A lone glutamate, set between a glutamine and three aliphatic residues, marks the strand at the centre of this site. The target was a PRC-barrel domain-containing protein from Candidatus Magasanikbacteria, possibly a single domain of it, and the binder was a 94-residue minibinder. All structures and binding effects were computed, and none was measured experimentally.

Target: MRPLAVHELHNRTVITQAGSKLGSLKDVVIDVDSGRVLQYCVKQGLLPGQELLIGADAVIEISDDAIVVKDAIVPVATTAAIA

Starting design: HLSRKEVERLSARAHKRILKLLRKYGETFPLIAGDADVEARTITIEAQAKDVRGIEKKMDRLKRDVEEVIKNMRFRVEGAIPLGNIVVITIILL

Predicted structure:
Amino acid sequence: MRPLAVHELHNRTVITQAGSKLGSLKDVVIDVDSGRVLQYCVKQGLLPGQELLIGADAVIEISDDAIVVKDAIVPVATTAAIA
Amino acid sequence: HLSRKEVERLSARAHKRILKLLRKYGETFPLIAGDADVEARTITIEAQAKDVRGIEKKMDRLKRDVEEVIKNMRFRVEGAIPLGNIVVITIILL
């Protein structure tokens, strides 16, 4: 068990297993009945209009430096630009 | 005719309400990207499911929920399409 205050996650870098930076953590959505984390809200850029919502099951590890998510998670905005 | 500042305010309000709705979809769509583009007067939602099974039903449900959230906010859904396991919803300022 590794307790962490949600405030300590604010602005933590979110990366994929392969090392691609998705953005910085801005918020956490919890289920108030169970206390479980449901989603991580990630800001991709400086503008408030670019956000990712990452389901809790996609998070592999929360380290001191980063929140690491599965490689299968591809930012939809980045995918559109690549295509 | 709306000023840039008014467009920014309307877009921010709609995007915030849409993002709040989308927080209920974390299981259905493990990855959701929202992009509010003030210049284009659009909000784009790209919601990625785990696989293609039932993607049209997931899209229809999400589309209806988005339409309900924005119905009094001077926006409408311009389109909703599935691209494999990804649902793309485009929303425009009226």

In the starting model, the binder's first strand paired with the target through backbone hydrogen bonds, P30 to target G55, I32 to target L53, G34 to target E51 and A36 to target G49. The binder's first helix lay alongside. Each variant was made from, and compared with, the best design so far, called the template.

The first variant was L22V/L31R/A33F. Helix residue L22 had packed on target L53 and hydrogen-bonded to target Q39 through its backbone. On the strand, L31 had rested on target L52 and I73, while A33 only grazed the target. The variant was a much poorer predicted binder, with no reliable pose. A charge against the hydrophobic patch may have been costly, although the three changes could not be separated.

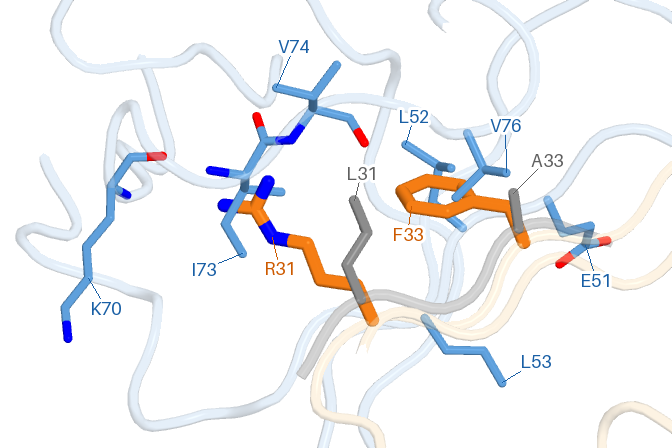
L31R and A33F laid onto the earlier pose near target L52, I73 and V76, with old side chains gray, new ones orange and target residues blue. In every panel, a dashed line is a polar contact in that particular model; a bond that most other predictions lack is treated as absent in the text.

In R23W/I32V, the helix arginine had lain against target V29, and the strand isoleucine had both paired with and packed on target L53. Predicted binding was essentially unchanged. W23 reached target L53 as well as V29, and V32 kept the isoleucine's contacts, as suits another β-branched, hydrophobic residue. The changes were not retained.

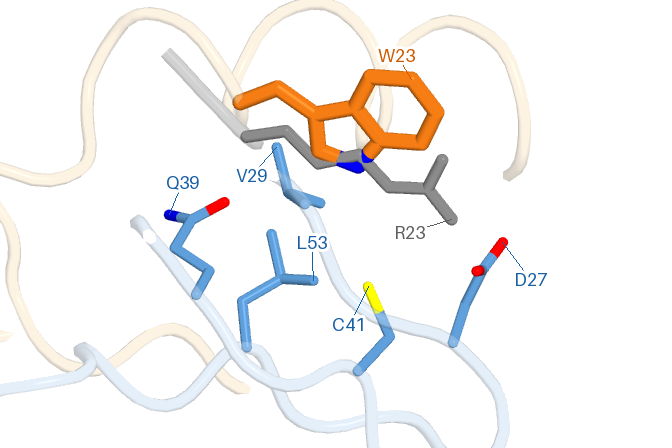
R23W beside target D27, V29 and L53.

H15Y replaced a helix histidine that had packed on target G49. The modelled interaction became much stronger, and this variant became the template. Y15 kept that contact, packed on target E51 and hydrogen-bonded to both its backbone and its side chain. Binder D35 also gained a hydrogen bond to target Q50. The longer tyrosine probably worked by offering a ring to the glutamate's aliphatic stem and a hydroxyl to its polar groups.

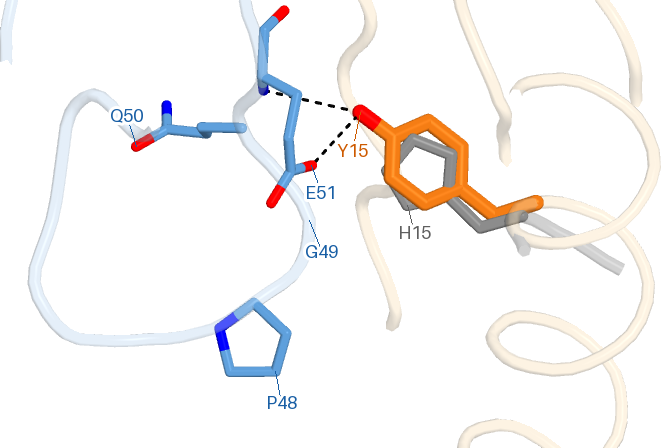
H15Y with target G49, Q50 and E51.

E46N/L83E altered the second strand, where E46 touched target T79, and the third, where L83 had no persistent contact. The variant was predicted to bind about as tightly as the template and was set aside. N46 packed on target V76 and E83 brushed target I82, while binder L31 lost a contact with target P75. Both altered positions appeared peripheral.

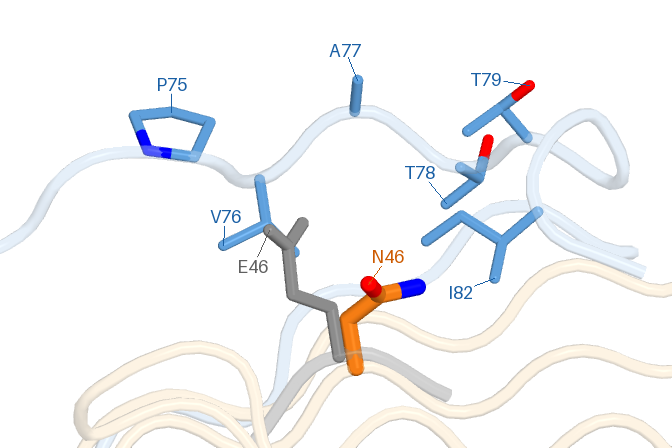
E46N near target V76, T78 and T79.

G26P changed a loop glycine that had skimmed target Q39 and G55. The modelled interaction held steady, so the template stayed. The proline ring packed on target L38 and Q39, but this added contact alone brought no evident benefit.

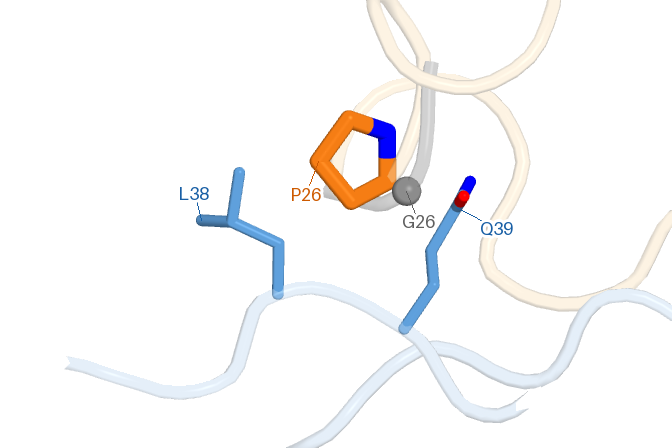
G26P next to target L38 and Q39.

G26P/L31A/D35R combined the same loop change with two on the pairing strand. L31 had packed on target L52, I73 and P75, and D35 had hydrogen-bonded to target Q50. This was a better predicted binder, and all three changes entered the template. P26 again met target L38 and Q39, A31 retained only target I73, and R35 lightly touched target G49 and Q50. Because G26P alone had been neutral, the gain probably required one or both strand changes. The contacts did not explain it, though a smaller residue at 31 may have let the strands settle together.

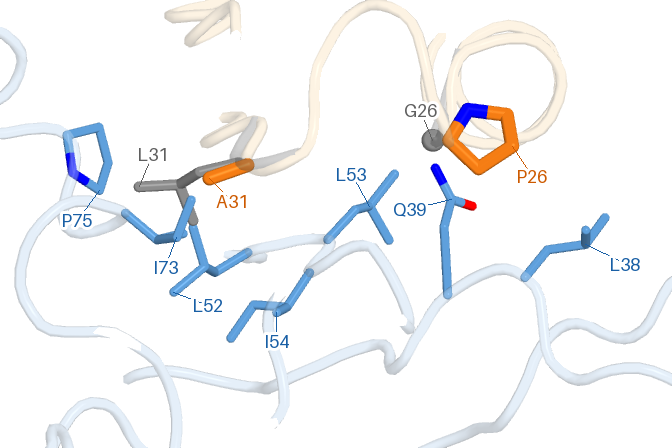
L31A and G26P with target L38, Q39, L52, I73 and P75.

The next variant was P30L/A33R/Q48E. P30 had paired with target G55, and A33 had made only glancing contacts. Q48, on the second strand, had packed on target I73 and hydrogen-bonded to the backbone of target A72. The modelled interaction weakened, and the variant was dropped. L30 added packing on target D57 and A58, R33 hydrogen-bonded to target Q44 and lay on target V74 and V76, and E48 moved its hydrogen bond to the target V74 backbone. Binder K50 gained a salt bridge to target D57, while binder L22 left target L53. Placing charges against hydrophobic residues may have cost more than the new contacts returned.

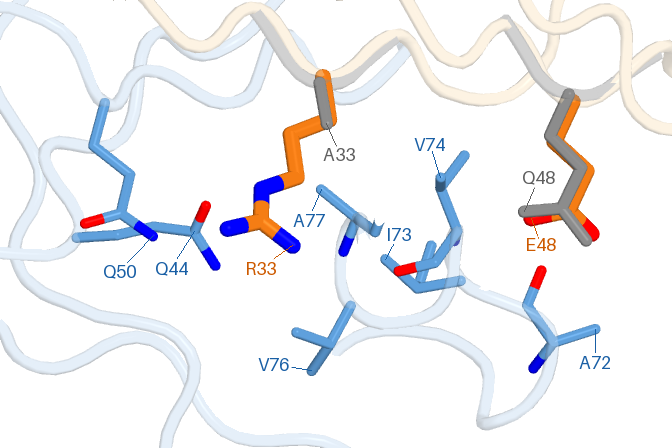
A33R and Q48E among target Q44, A72, I73, V74 and V76.

I32E/R74K changed the strand residue paired with target L53 and a loop arginine with no lasting target contact. It was predicted to bind far more weakly, and no dependable pose emerged. I32E was the likelier cause, since glutamate favors strands less than isoleucine or valine and would bring a charge near the target's leucine.

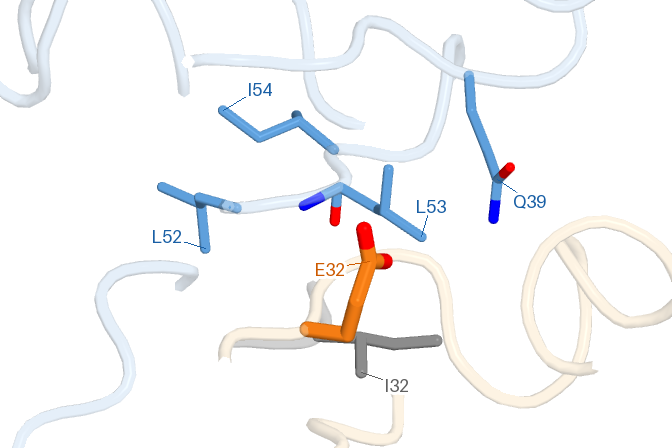
I32E laid onto the earlier pose beside target L52, L53 and I54.

In P30R/E46W/L83G, P30 had paired with target G55, E46 had grazed target A77 and T78, and L83 had packed on target I82. There was no appreciable change in predicted binding, and the template was kept. R30 preserved the pairing and reached target I73, W46 packed on target T79 and A80, and G83 made no stable contact. The salt bridge from binder K50 to target D57 appeared again, and binder L22 again left target L53. Gains and losses may have cancelled.

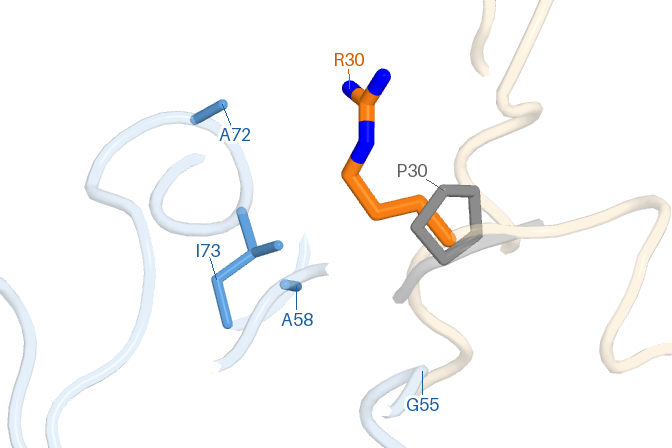
P30R with target G55, A58 and I73.

P26E/E46Y replaced the proline lying on target L38 and Q39, together with the glutamate near target A77 and T78. The result was a far poorer predicted binder without a trustworthy pose. Position 46 had already accepted tryptophan, so suspicion fell on P26E, which could have placed a carboxylate against the target's leucine.

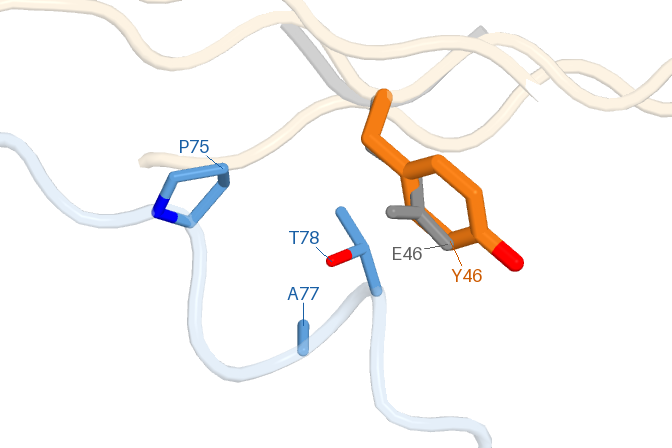
E46Y laid onto the earlier pose near target P75, A77 and T78.

R23E/E46D reversed the charge of the helix residue on target V29 and shortened the glutamate near target A77 and T78. The modelled interaction was much weaker, and the binder could not be placed with confidence. Tryptophan had been tolerated at 23, so a positive charge seemed unnecessary there. A negative one may have been repelled by nearby target D27, although this change was not tested alone.

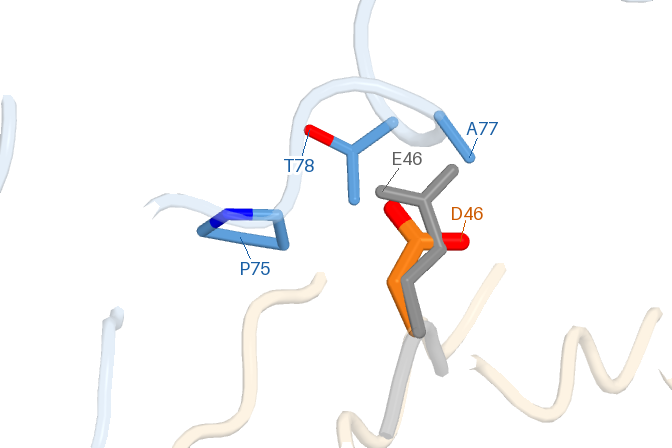
E46D laid onto the earlier pose beside target P75, A77 and T78.

R35S/A36L/E46D involved R35, in light contact with target G49 and Q50, A36, paired with target G49, and the same glutamate. Predicted binding stayed level, and none of the changes was kept. S35 remained marginal, L36 held the backbone pairing, and D46 packed on target A77 and hydrogen-bonded to its backbone. Tolerance of E46D here pointed further to R23E as the problem in the preceding variant.

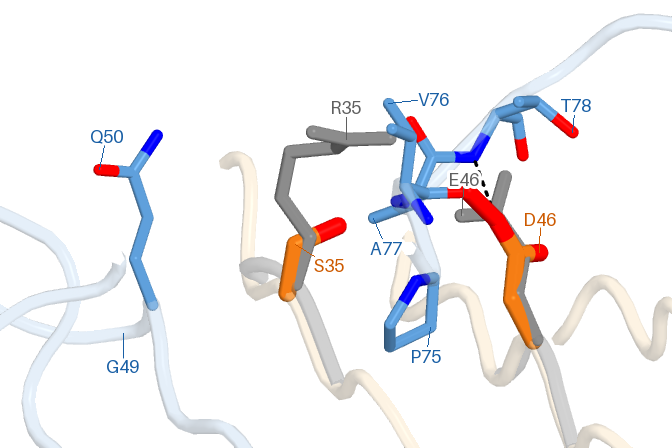
E46D and R35S near target G49, Q50 and A77.

L19F/P30Q changed a helix leucine packed on target E51 and the proline paired with target G55. The variant was predicted to bind more tightly and became the template. F19 spread across target C41, E51 and L53, while Q30 kept the pairing and packed on target I73. Binder K50 formed its salt bridge to target D57, and binder L22 lost its contacts with target Q39 and L53. The variant carrying P30R had gained the same I73 contact and salt bridge without benefit, suggesting that the broad phenylalanine ring mattered, though neither change was isolated.

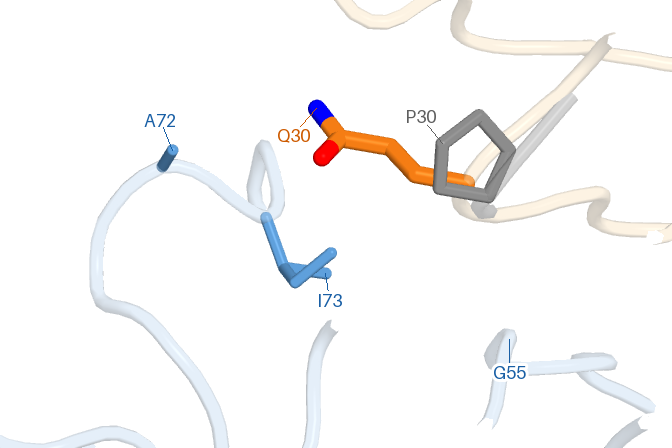
P30Q with target G55, A72 and I73.

E46N was then tested alone, at a point where E46 only skirted target V76 and T79. The modelled interaction was much the same, and the template stood. N46 packed on target A77, another shift in contacts consistent with a permissive edge position.

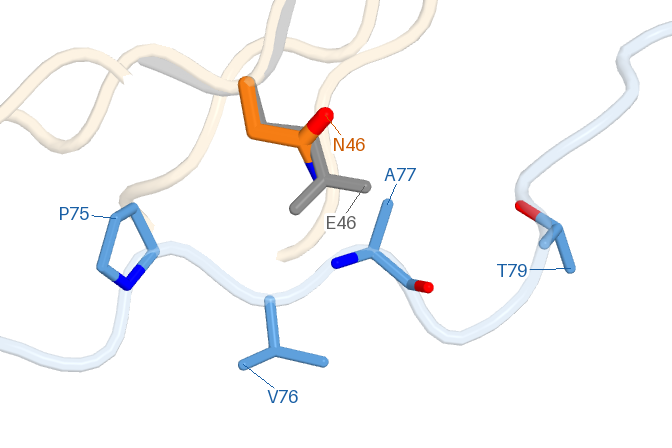
E46N beside target V76, A77 and T79.

Y15H/Q30P restored two starting residues, removing the tyrosine that hydrogen-bonded to target E51 and the glutamine that lay on target I73. The variant was predicted to bind much more weakly and was discarded. H15 still packed on target G49 and E51 but made no hydrogen bonds to them. P30 kept its pairing but lost target I73, and the binder's K50 salt bridge disappeared. Given the earlier effect of H15Y alone, losing the tyrosine probably explained much of the decline.

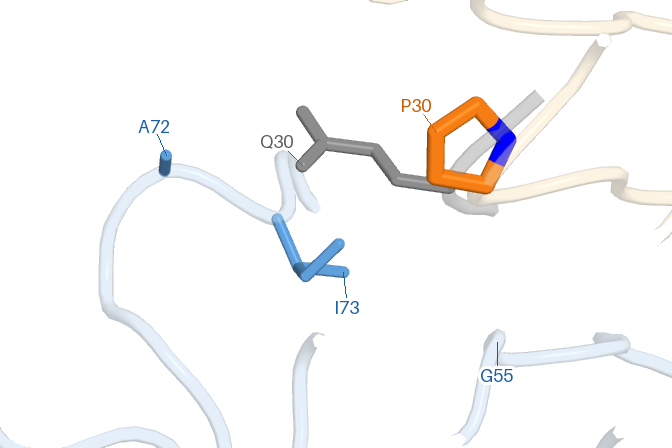
Q30P near target G55, A72 and I73.

A31K/A36L enlarged two strand alanines, A31 on target I73 and A36 paired with target G49. The modelled interaction weakened sharply, and the changes were rejected. The pose shifted, with K31 now on target E51, L36 unpaired and grazing target A72 to V74, and binder F19 off target C41. Since A36L had been tolerated earlier, the lysine was the likelier cause, echoing the variant that carried L31R.

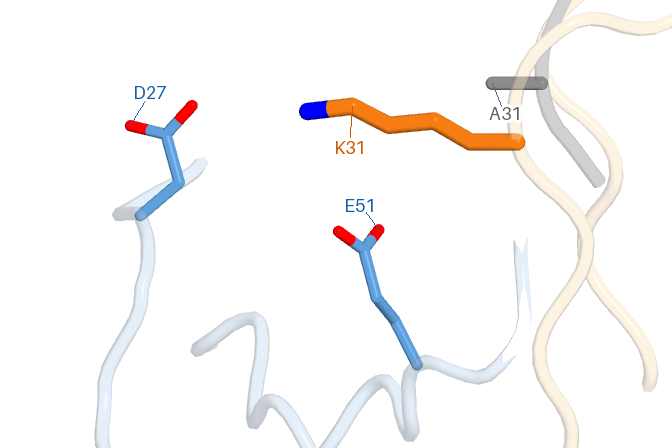
A31K with target D27 and E51, the old binder laid onto the new pose.

The best design carried H15Y/L19F/G26P/P30Q/L31A/D35R. It was a far better predicted binder than the starting design, and its interface was modelled with confidence.

Final design: HLSRKEVERLSARAYKRIFKLLRKYPETFQAIAGRADVEARTITIEAQAKDVRGIEKKMDRLKRDVEEVIKNMRFRVEGAIPLGNIVVITIILL

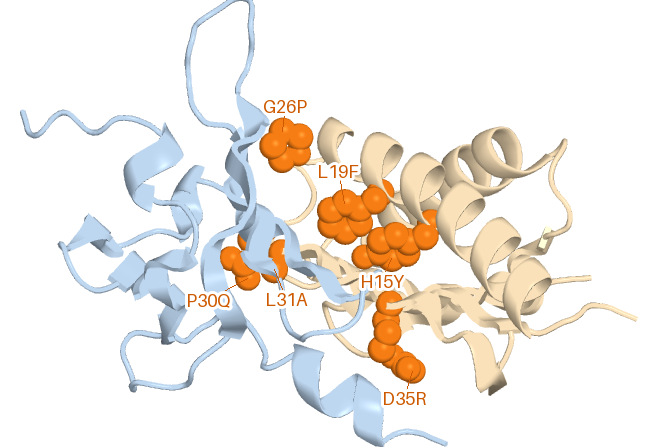
The final complex, with the target pale blue, the binder pale orange and side chains that differ from the start as orange spheres.

Overall, the predictions favored a binder strand paired through positions 30, 32, 34 and 36 with target G55, L53, E51 and G49, and aromatic residues on the adjacent helix. The clearest preference was for tyrosine at 15, packing on and hydrogen-bonding to target E51. Support for phenylalanine at 19 over target C41 and L53, glutamine at 30 and alanine at 31 against target I73, and isoleucine or valine at 32 came from combined changes. Binder P26, Q48 and K50 added flanking contacts, whereas positions 35, 46 and 83 accepted varied side chains.

The predictions disfavored long basic residues at 31 and glutamate at 23, 26 or 32, each seen only alongside other changes. Additional contacts often brought no predicted gain, and the favored designs kept the strand pairing intact and the neighboring side chains compatible with the target's hydrophobic surface.